Designing a minibinder against lactoylglutathione lyase

Target, lactoylglutathione lyase from Agaricomycetes: MSLNRFLLNAFQVRRAPTLQRTFHSTTLATMPRTAATESFKFNHTMIRIKDPKLSLPFYMDTLGMDLVSEQNMGDFTLYFLAFNYDGIASLPAEQKAKARFNREGILELTHNHGTESDPNFQGYANGNSEPGRGFGHIAITVNNIEEACARFESLGVPFKKRLTDGKMRHIAFILDPDGYWVEVVPQSLSL

Starting binder, 64 residues: PKSIEDLSPEELSAVLVIFRMIVKYKVDPKHPYFKNFLKTPAGKKLIEILKADPGNKEKLKKMI

A model of the two together, with the target as the first chain:
């Protein structure tokens, strides 16, 4: 009997005679996801950007995300970006607007109008500098990290950490136009 | 390098991304964001190509 069959048999769940199952767990830690939270999704992360003329081509052309919604709110504009692995970018506008709340992995860019042209605005803090460290970074997974990093080099994308830097040789950090860190990780790590 | 044909496919791809930022998104070509790109082989070749023949700029505009 394979280990996988053994584990499946050990964790079956069964209920009363309505064909439901009772799950047995003898060695596993508690599972925090329940019926009450089963529908929850990590829908998006928001970052503030100084200039969408730089940020949009970075996330769209350099990283390959699609713009799935743009909303002008008067004093600011929201840009919702996503990788198009589920076909969201091809949906009609009304369906696209609904679909973006029914998935994970959306990046929200908030552009407060005027930040791109204000000579007194020094940029947004990113939480990776003293004083006041806080929010660190977002991350993307790539199939081939050597090829991805070589492409970023050829585009002149600034690195916070190259593959050859430091102890963690299996990941990289690049910088977006606001200096936010974007971690680049491979789909499978070889330790 | 004197023409766009002197760029490798990878170098041309990088040049076109940067050219889109400047031409379509109207980013100032002197913006500090381009500093790293100008140090790359593609960036250095772009400068030489644009110096060699002003027509190369118009060719690049047609490719984006």
């Amino acid at each position: 009997m394979s280990l996988n069959r053994f584990l499946l048999n050990a964790f079956q769940v069964r209920r009363a005679p309505t064909l439901q199952r009772t799950f047995h767990s003898t060695t596993l830690a508690t599972m925090p996801r329940t019926a009450a939270t089963e529908s929850f999704k990590f829908n998006h992360t928001m970052i503030r950007i100084k200039d969408p003329k730089l940020s949009l081509p970075f996330y769209m052309d350099t990283l390959g995300m699609d713009l799935v919604s743009e909303q002008n709110m008067g004093d600011f504009t929201l840009y919702f970006l996503a990788f198009n692995y589920d076909g969201i970018a091809s949906l009609p506008a009304e369906q696209k607007a609904k679909a973006r709340f029914n998935r994970e992995g959306i990046l929200e860019l908030t552009h407060n109008h005027g930040t791109e042209s204000d000579p007194n605005f020094q940029g947004y803090a990113n939480g990776n500098s003293e004083p006041g460290r806080g929010f660190g970074h977002i991350a993307i997974t790539v199939n081939n990290i050597e090829e991805a990093c070589a492409r970023f080099e050829s585009l002149g994308v600034p690195f916070k950490k190259r593959l050859t830097d430091g102890k963690m040789r299996h990941i990289a950090f690049i910088l977006d136009p606001d200096g936010y860190w974007v971690e680049v990780v491979p789909q499978s790590l070889s330790l | 390098p004197k023409s766009i044909e002197d760029l490798s496919p990878e170098e041309l791809s990088a040049v076109l991304v940067i050219f889109r930022m400047i031409v379509k998104y109207k980013v100032d070509p002197k913006h500090p964001y381009f500093k790293n790109f100008l140090k790359t082989p593609a960036g250095k070749k772009l400068i030489e190509i644009l110096k060699a023949d002003p027509g190369n700029k118009e060719k690049l505009k047609k490719m984006i």

The site combines a helical stretch of the target, from Lys53 to Thr62, with a patch around its Ser154, Leu155 and Pro177. The binder's first helix covers target Leu155 and Pro57, while its second reaches target Leu54, Leu155 and Pro177. All structures and binding outcomes here are computed from modelled interfaces, not measured. Each design modifies the incumbent, the best so far.

1. Problem: Is R20M+Y33N predicted to bind worse than the incumbent? Solution: Yes, far worse. Binder Arg20, in the first helix, forms a salt bridge with target Asp61, and Tyr33, in the second, rests against target Leu54 and Pro177. Methionine has no charge and asparagine no ring, so either loss may matter, but the variant has no reliable placement to inspect.

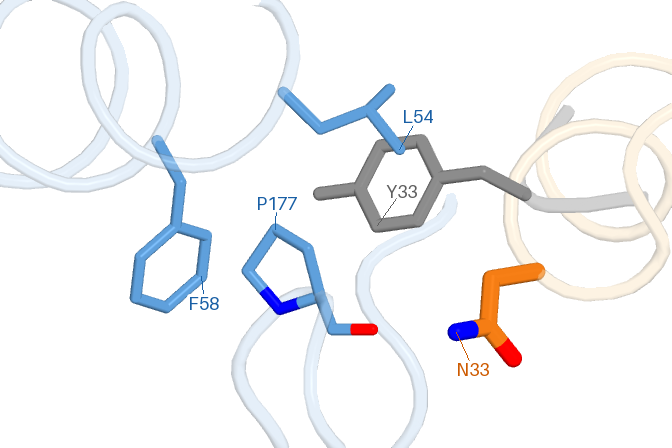
Y33N overlaid on the earlier pose near target Leu54, Phe58 and Pro177, with the old side chain gray, the new one orange and target residues blue. Only one of the repeated predictions is pictured each time, with dashes for its possible hydrogen bonds; the discussion ignores those that don't recur across predictions.

2. Problem: Does V17L+F37W improve predicted recognition of the target? Solution: No, it worsens greatly. Binder Val17 and Phe37 meet target Leu155 from different helices, and Val17 also touches target Asp61. Both replacements are larger and might crowd this patch, though the model settles on no clear pose.

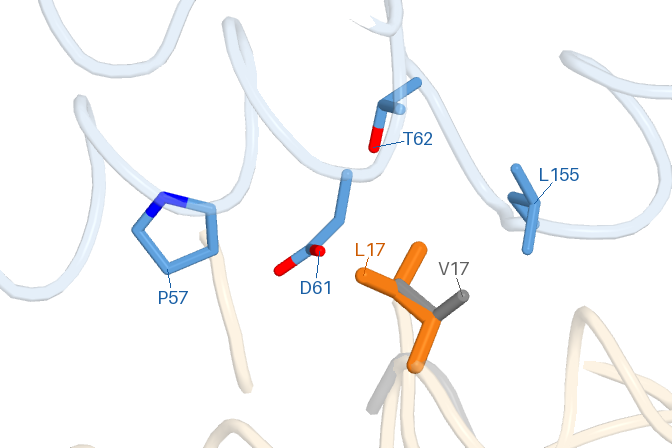
V17L beside target Pro57, Asp61, Thr62 and Leu155.

3. Problem: Is V17A+Y25E+F37Y expected to be stronger, weaker or unchanged in binding? Solution: Much weaker. Binder Tyr25 lies against target Lys53 and Pro57, and glutamate trades its ring for a charge. Alanine offers target Leu155 less surface, while Tyr37 adds a hydroxyl. With the docking uncertain, none can be singled out.

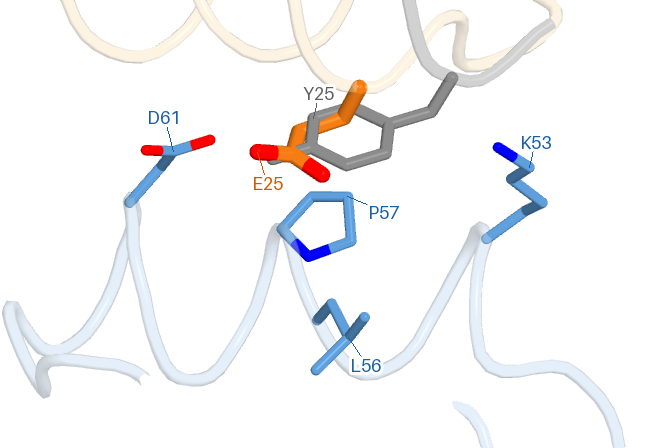
Y25E beside target Lys53, Leu56, Pro57 and Asp61.

4. Problem: Following A14F+M21L, how does predicted binding compare with the incumbent's? Solution: It is far worse. Small binder Ala14 sits against target Leu155, and flexible Met21 spans target Leu54 and Pro57. A rigid ring or a branched chain may fit these places poorly, but no dependable complex emerges to show it.

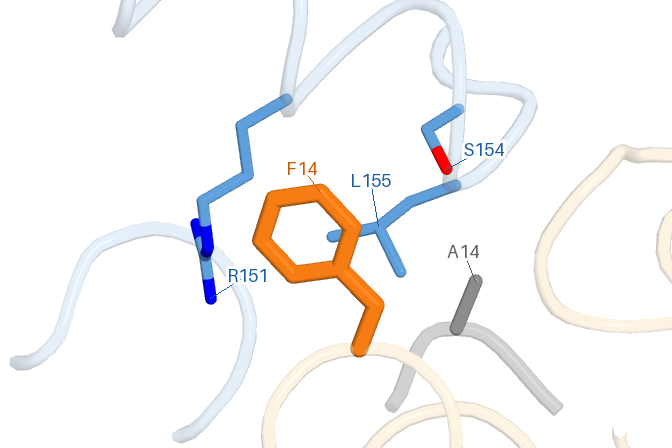
A14F beside target Arg151, Ser154 and Leu155.

5. Problem: Is A14K+V15F+F37Y predicted to bind worse than the incumbent? Solution: No, far better, and it becomes the incumbent. Binder Lys14 and Tyr37 both keep contact with target Leu155 while adding hydrogen bonds, to target Ser154 and Thr62 respectively. Each pairs a nonpolar body with a polar tip, which plausibly suits a hydrophobic patch with polar edges. Unchanged binder Tyr33 gains target Pro158, Asp176 and a hydrogen bond to the Leu175 backbone. Position 15 makes no lasting contact either way, and the credit cannot be divided.

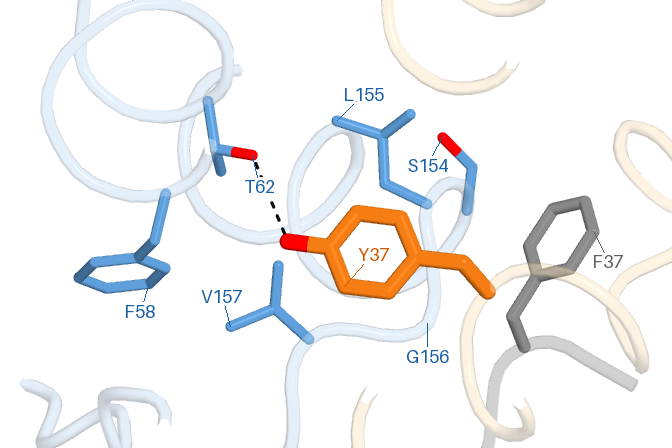
F37Y among target Phe58, Thr62, Ser154, Leu155 and Val157.

6. Problem: Does V17I+Y33E+A42L improve predicted recognition? Solution: No, it falls sharply, and no credible pose remains. Glutamate replaces the binder's Tyr33 ring and could bring negative charge near target Asp176, making it a likely culprit. The added bulk at binder 17, beside target Leu155, and at 42, near target Ser154, is not tested separately.

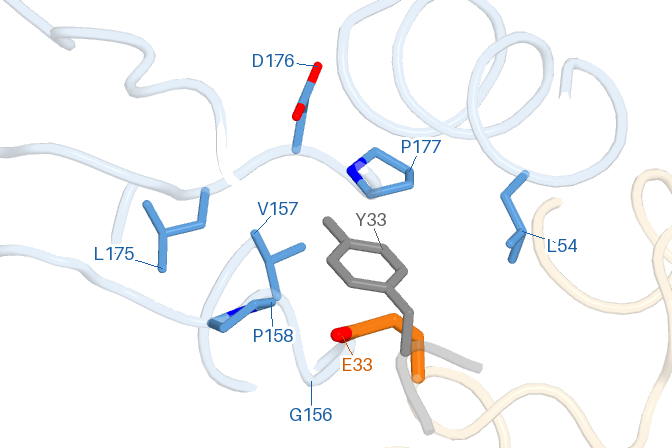
Y33E overlaid on the earlier pose near target Pro158, Leu175, Asp176 and Pro177.

7. Problem: Is K35Q+A42V expected to be stronger, weaker or unchanged in binding? Solution: Stronger, so both substitutions carry forward. Binder position 35 has no persistent target contact, and position 42, in the third helix, only grazes target Ser154 before and after. Binder Ile18 newly meets target Leu155, but the contacts do not clearly explain the gain.

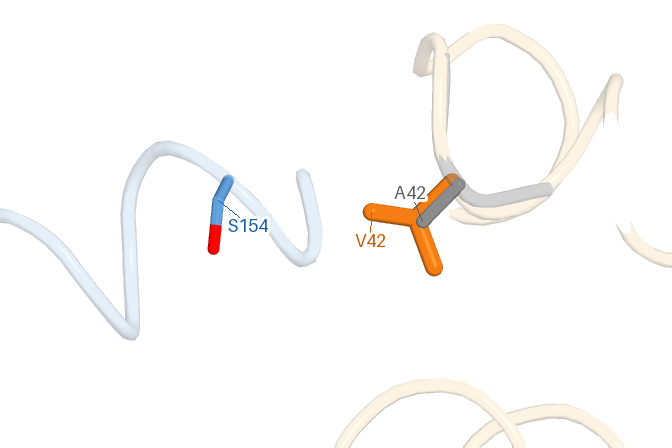
A42V beside target Ser154.

8. Problem: Following M21Q+Y25A+N36V, how does predicted binding compare? Solution: It is far worse, and the binder shifts. Binder Met21 and Tyr25 both cover target Pro57, which their replacements abandon. Gln21 instead hydrogen-bonds to target Tyr79, and Ala25 merely brushes target Lys53. Val36 gains packing on target Leu155 to Val157, but binder Lys14 leaves target Ser154 and Leu155 for Met60 and Asp66. The new contacts apparently cannot repay those lost.

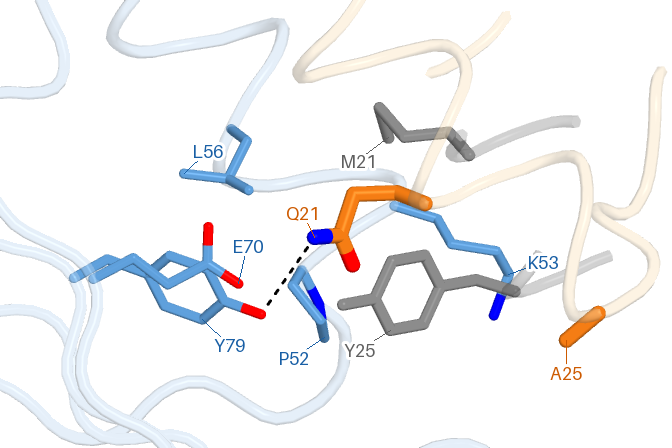
M21Q+Y25A near target Pro52, Lys53, Leu56 and Tyr79, with the old binder overlaid on the new pose.

9. Problem: Is Y33L+F34E+Y37F predicted to bind worse than the incumbent? Solution: Yes, far worse, with no trustworthy placement. The binder's second helix loses the hydroxyls that bond to target Thr62 and the Leu175 backbone. Replacing binder Phe34, which scarcely reaches target Leu54, with a charge might also disturb the fold.

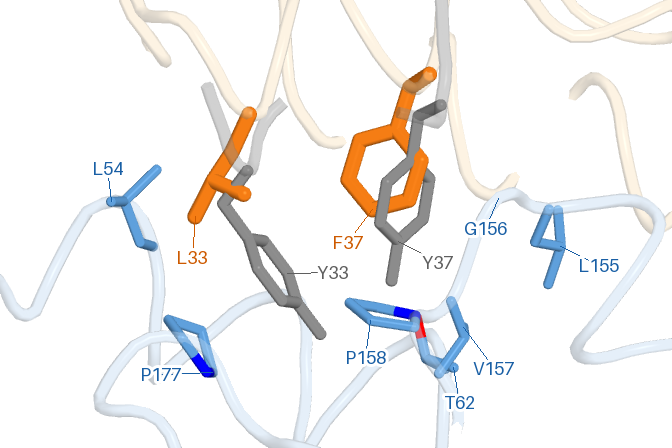
Y33L+Y37F near target Thr62, Leu155, Pro158 and Pro177.

10. Problem: Does I18E+R20L+Y33A improve predicted recognition? Solution: No, it worsens greatly. Binder Ile18 becomes charged beside hydrophobic target Leu155, Leu20 cannot pair with target Asp61, and Ala33 has no ring for target Pro158 and Pro177. Any of these could explain the unresolved pose.

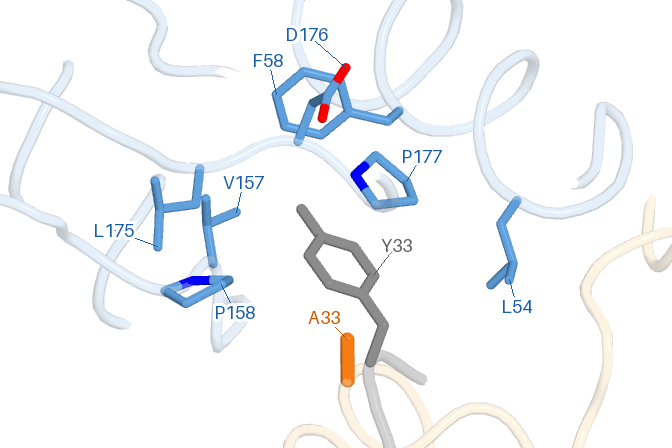
Y33A overlaid on the earlier pose near target Pro158, Leu175, Asp176 and Pro177.

11. Problem: Is S8T+S13D+Y37F expected to be stronger, weaker or unchanged in binding? Solution: Weaker. Binder Asp13 turns a glancing contact with target Arg151 into a salt bridge, while loop position 8 stays off the interface. Phe37 packs against target Leu155 and Val157 but cannot hydrogen-bond to Thr62, suggesting that the hydroxyl is worth more than the new charge pair.

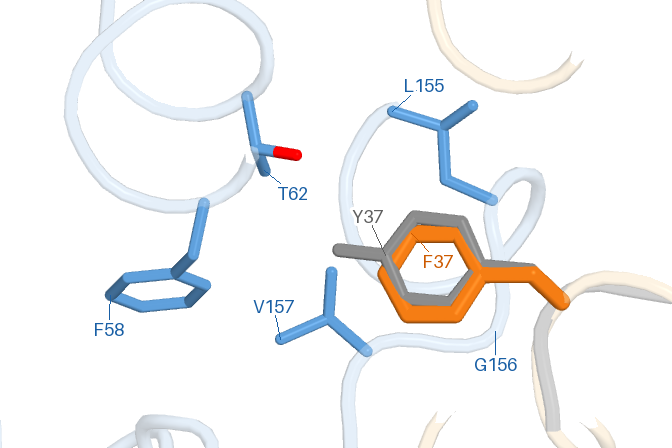
Y37F among target Phe58, Thr62, Leu155 and Val157.

12. Problem: Following Y37W+T40S, how does predicted binding compare? Solution: It is far worse. Binder Trp37 gives up target Thr62 and Leu155 for Gly156, perhaps because it is too large for tyrosine's place. Loop residue Ser40 keeps threonine's hydrogen bond to the target Ser154 backbone. Binder Pro41 and Val42 also engage that serine, but Lys14 loses it.

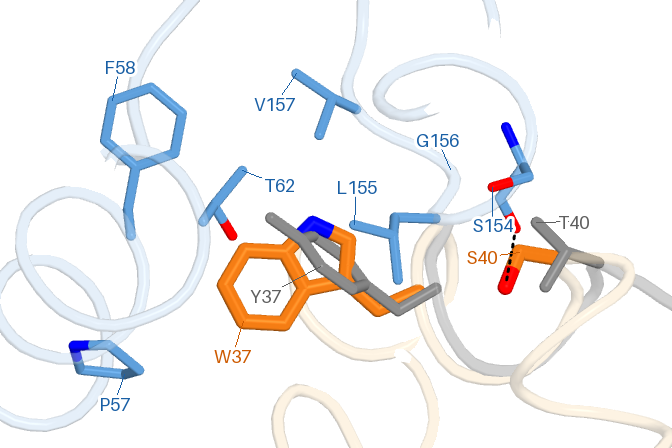
Y37W+T40S near target Thr62, Ser154, Leu155 and Gly156.

13. Problem: Is M21R+Y37F+T40S predicted to bind worse than the incumbent? Solution: Yes, far worse. Binder Arg21 stays on target Pro57 and adds hydrogen bonds to its backbone and to target Thr62, possibly at the cost of burying a charge. Phe37 lets go of target Thr62 and Leu155, touching Val157 instead, while Ser40 retains the bond to target Ser154. Reaching Thr62 from elsewhere does not rescue this design.

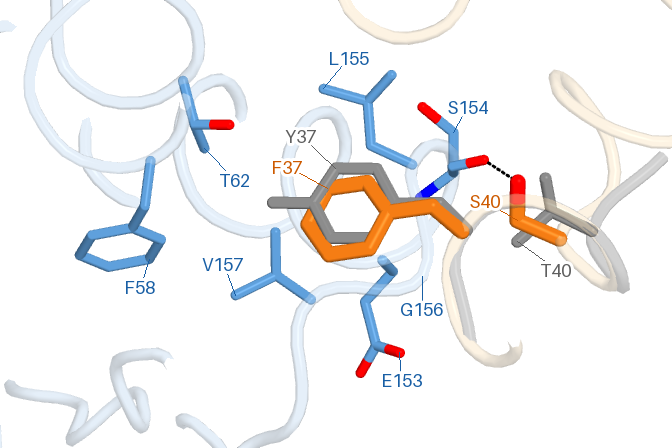
Y37F+T40S near target Thr62, Ser154, Leu155 and Val157.

14. Problem: Does V17R+Y25N+V42F improve predicted recognition? Solution: No, it drops steeply, leaving the docking uncertain. Arginine at binder 17 might pair with target Asp61, but must fit where compact valine meets target Leu155. Asn25 removes the ring from target Leu56 and Pro57, and Phe42 adds bulk near target Ser154.

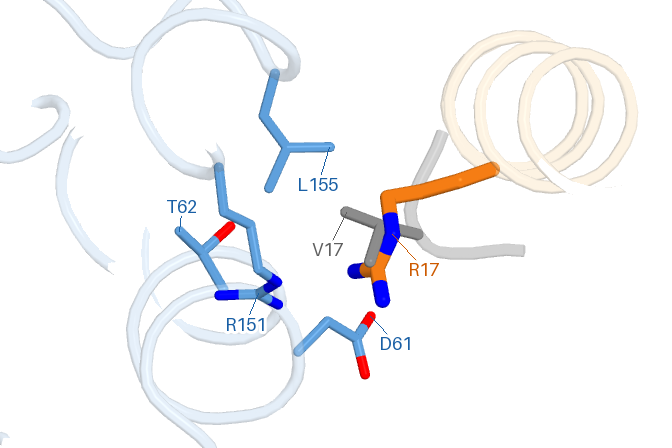
V17R beside target Asp61, Thr62, Arg151 and Leu155.

15. Problem: Is V17H+Y37F expected to be stronger, weaker or unchanged in binding? Solution: Much weaker, without a convincing pose. Phe37 again forfeits the bond to target Thr62. Since design 11 loses less with that substitution, the polar ring of binder His17 beside target Leu155 probably adds to the damage.

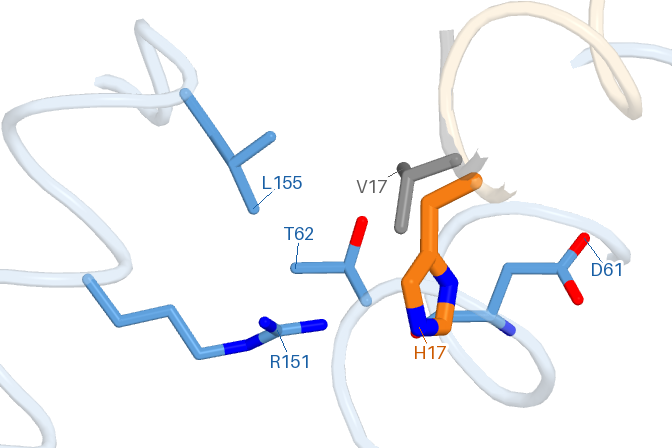
V17H overlaid on the earlier pose near target Asp61, Thr62, Arg151 and Leu155.

16. Problem: Following V17Y+Y33L, how does predicted binding compare? Solution: It is far worse, and the model cannot place it firmly. Binder Tyr17 may crowd target Asp61 and Leu155. Leu33 stays hydrophobic but offers neither a flat face to target Pro158 and Pro177 nor a hydroxyl to the Leu175 backbone.

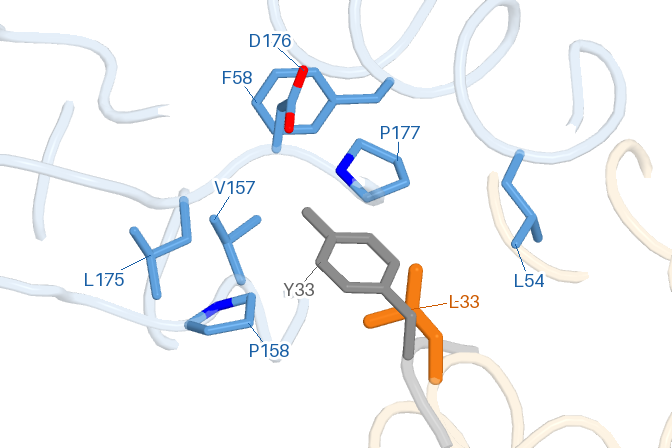
Y33L near target Pro158, Leu175, Asp176 and Pro177.

17. Problem: Is T40G+K61A predicted to bind worse than the incumbent? Solution: No, better, and both substitutions are kept. Binder Gly40 loses threonine's hydrogen bond to target Ser154, but Pro41 and Val42 now pack against that serine, with Val42 bonding backbone to backbone. Glycine may let the loop settle closer, although the same contacts appear in design 12, so they cannot be the whole explanation. Binder position 61, in the fourth helix, has no steady contact but could contribute indirectly.

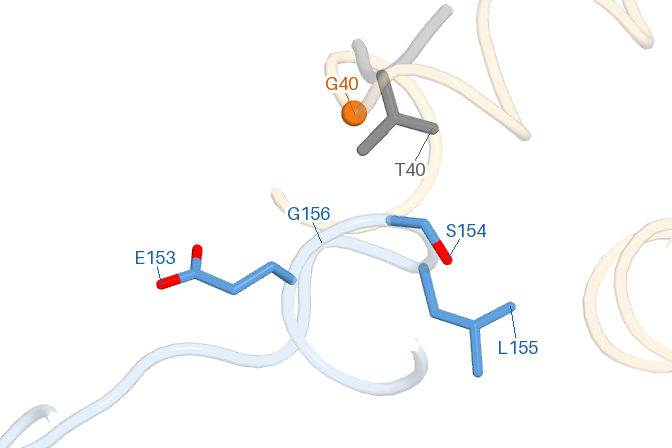
T40G beside target Glu153, Ser154, Leu155 and Gly156.

18. Problem: Does E10M+V17I improve predicted recognition? Solution: No, it is about the same, and the incumbent stays. Binder Ile17, branched like valine, keeps target Asp61 and Leu155. Met10 drops glutamate's salt bridge with target Arg151, so that pair seems dispensable unless another change offsets it. This tolerance of isoleucine points to Y33E or A42L as the trouble in design 6.

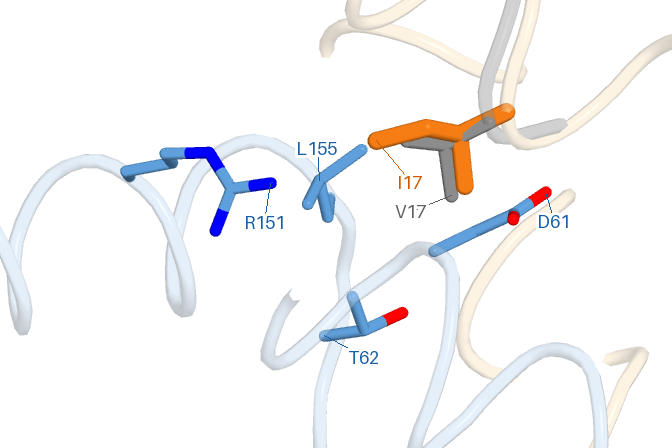
V17I beside target Asp61, Thr62, Arg151 and Leu155.

The best design is number 17, which carries A14K+V15F+K35Q+F37Y+T40G+A42V+K61A and is predicted to bind far better than the start, with a confidently modelled interface.

Final sequence: PKSIEDLSPEELSKFLVIFRMIVKYKVDPKHPYFQNYLKGPVGKKLIEILKADPGNKEKLAKMI

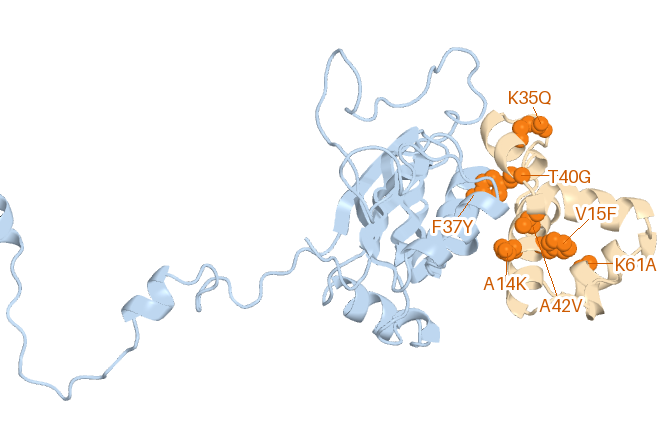
The final complex, with the target pale blue, the binder pale orange and side chains that differ from the start as orange spheres.

The predictions favor surrounding target Leu155 with a compact branched residue at binder 17 (valine or isoleucine), Ile18, and nonpolar side chains with polar tips: Lys14 reaching target Ser154 and Tyr37 reaching target Thr62. They favor binder Tyr33 against target Pro158, Pro177 and the Leu175 backbone, Met21 and Tyr25 over target Pro57, and Arg20 opposite target Asp61. Glycine at binder 40 accompanies a close fit of Pro41 and Val42 to target Ser154.

They disfavor rings or arginine at binder 17, polar residues at 21, and any tested replacement of Tyr25, Tyr33 or Tyr37, while salt bridges to target Arg151 show no clear benefit. Because every design combines substitutions, these preferences remain inferences.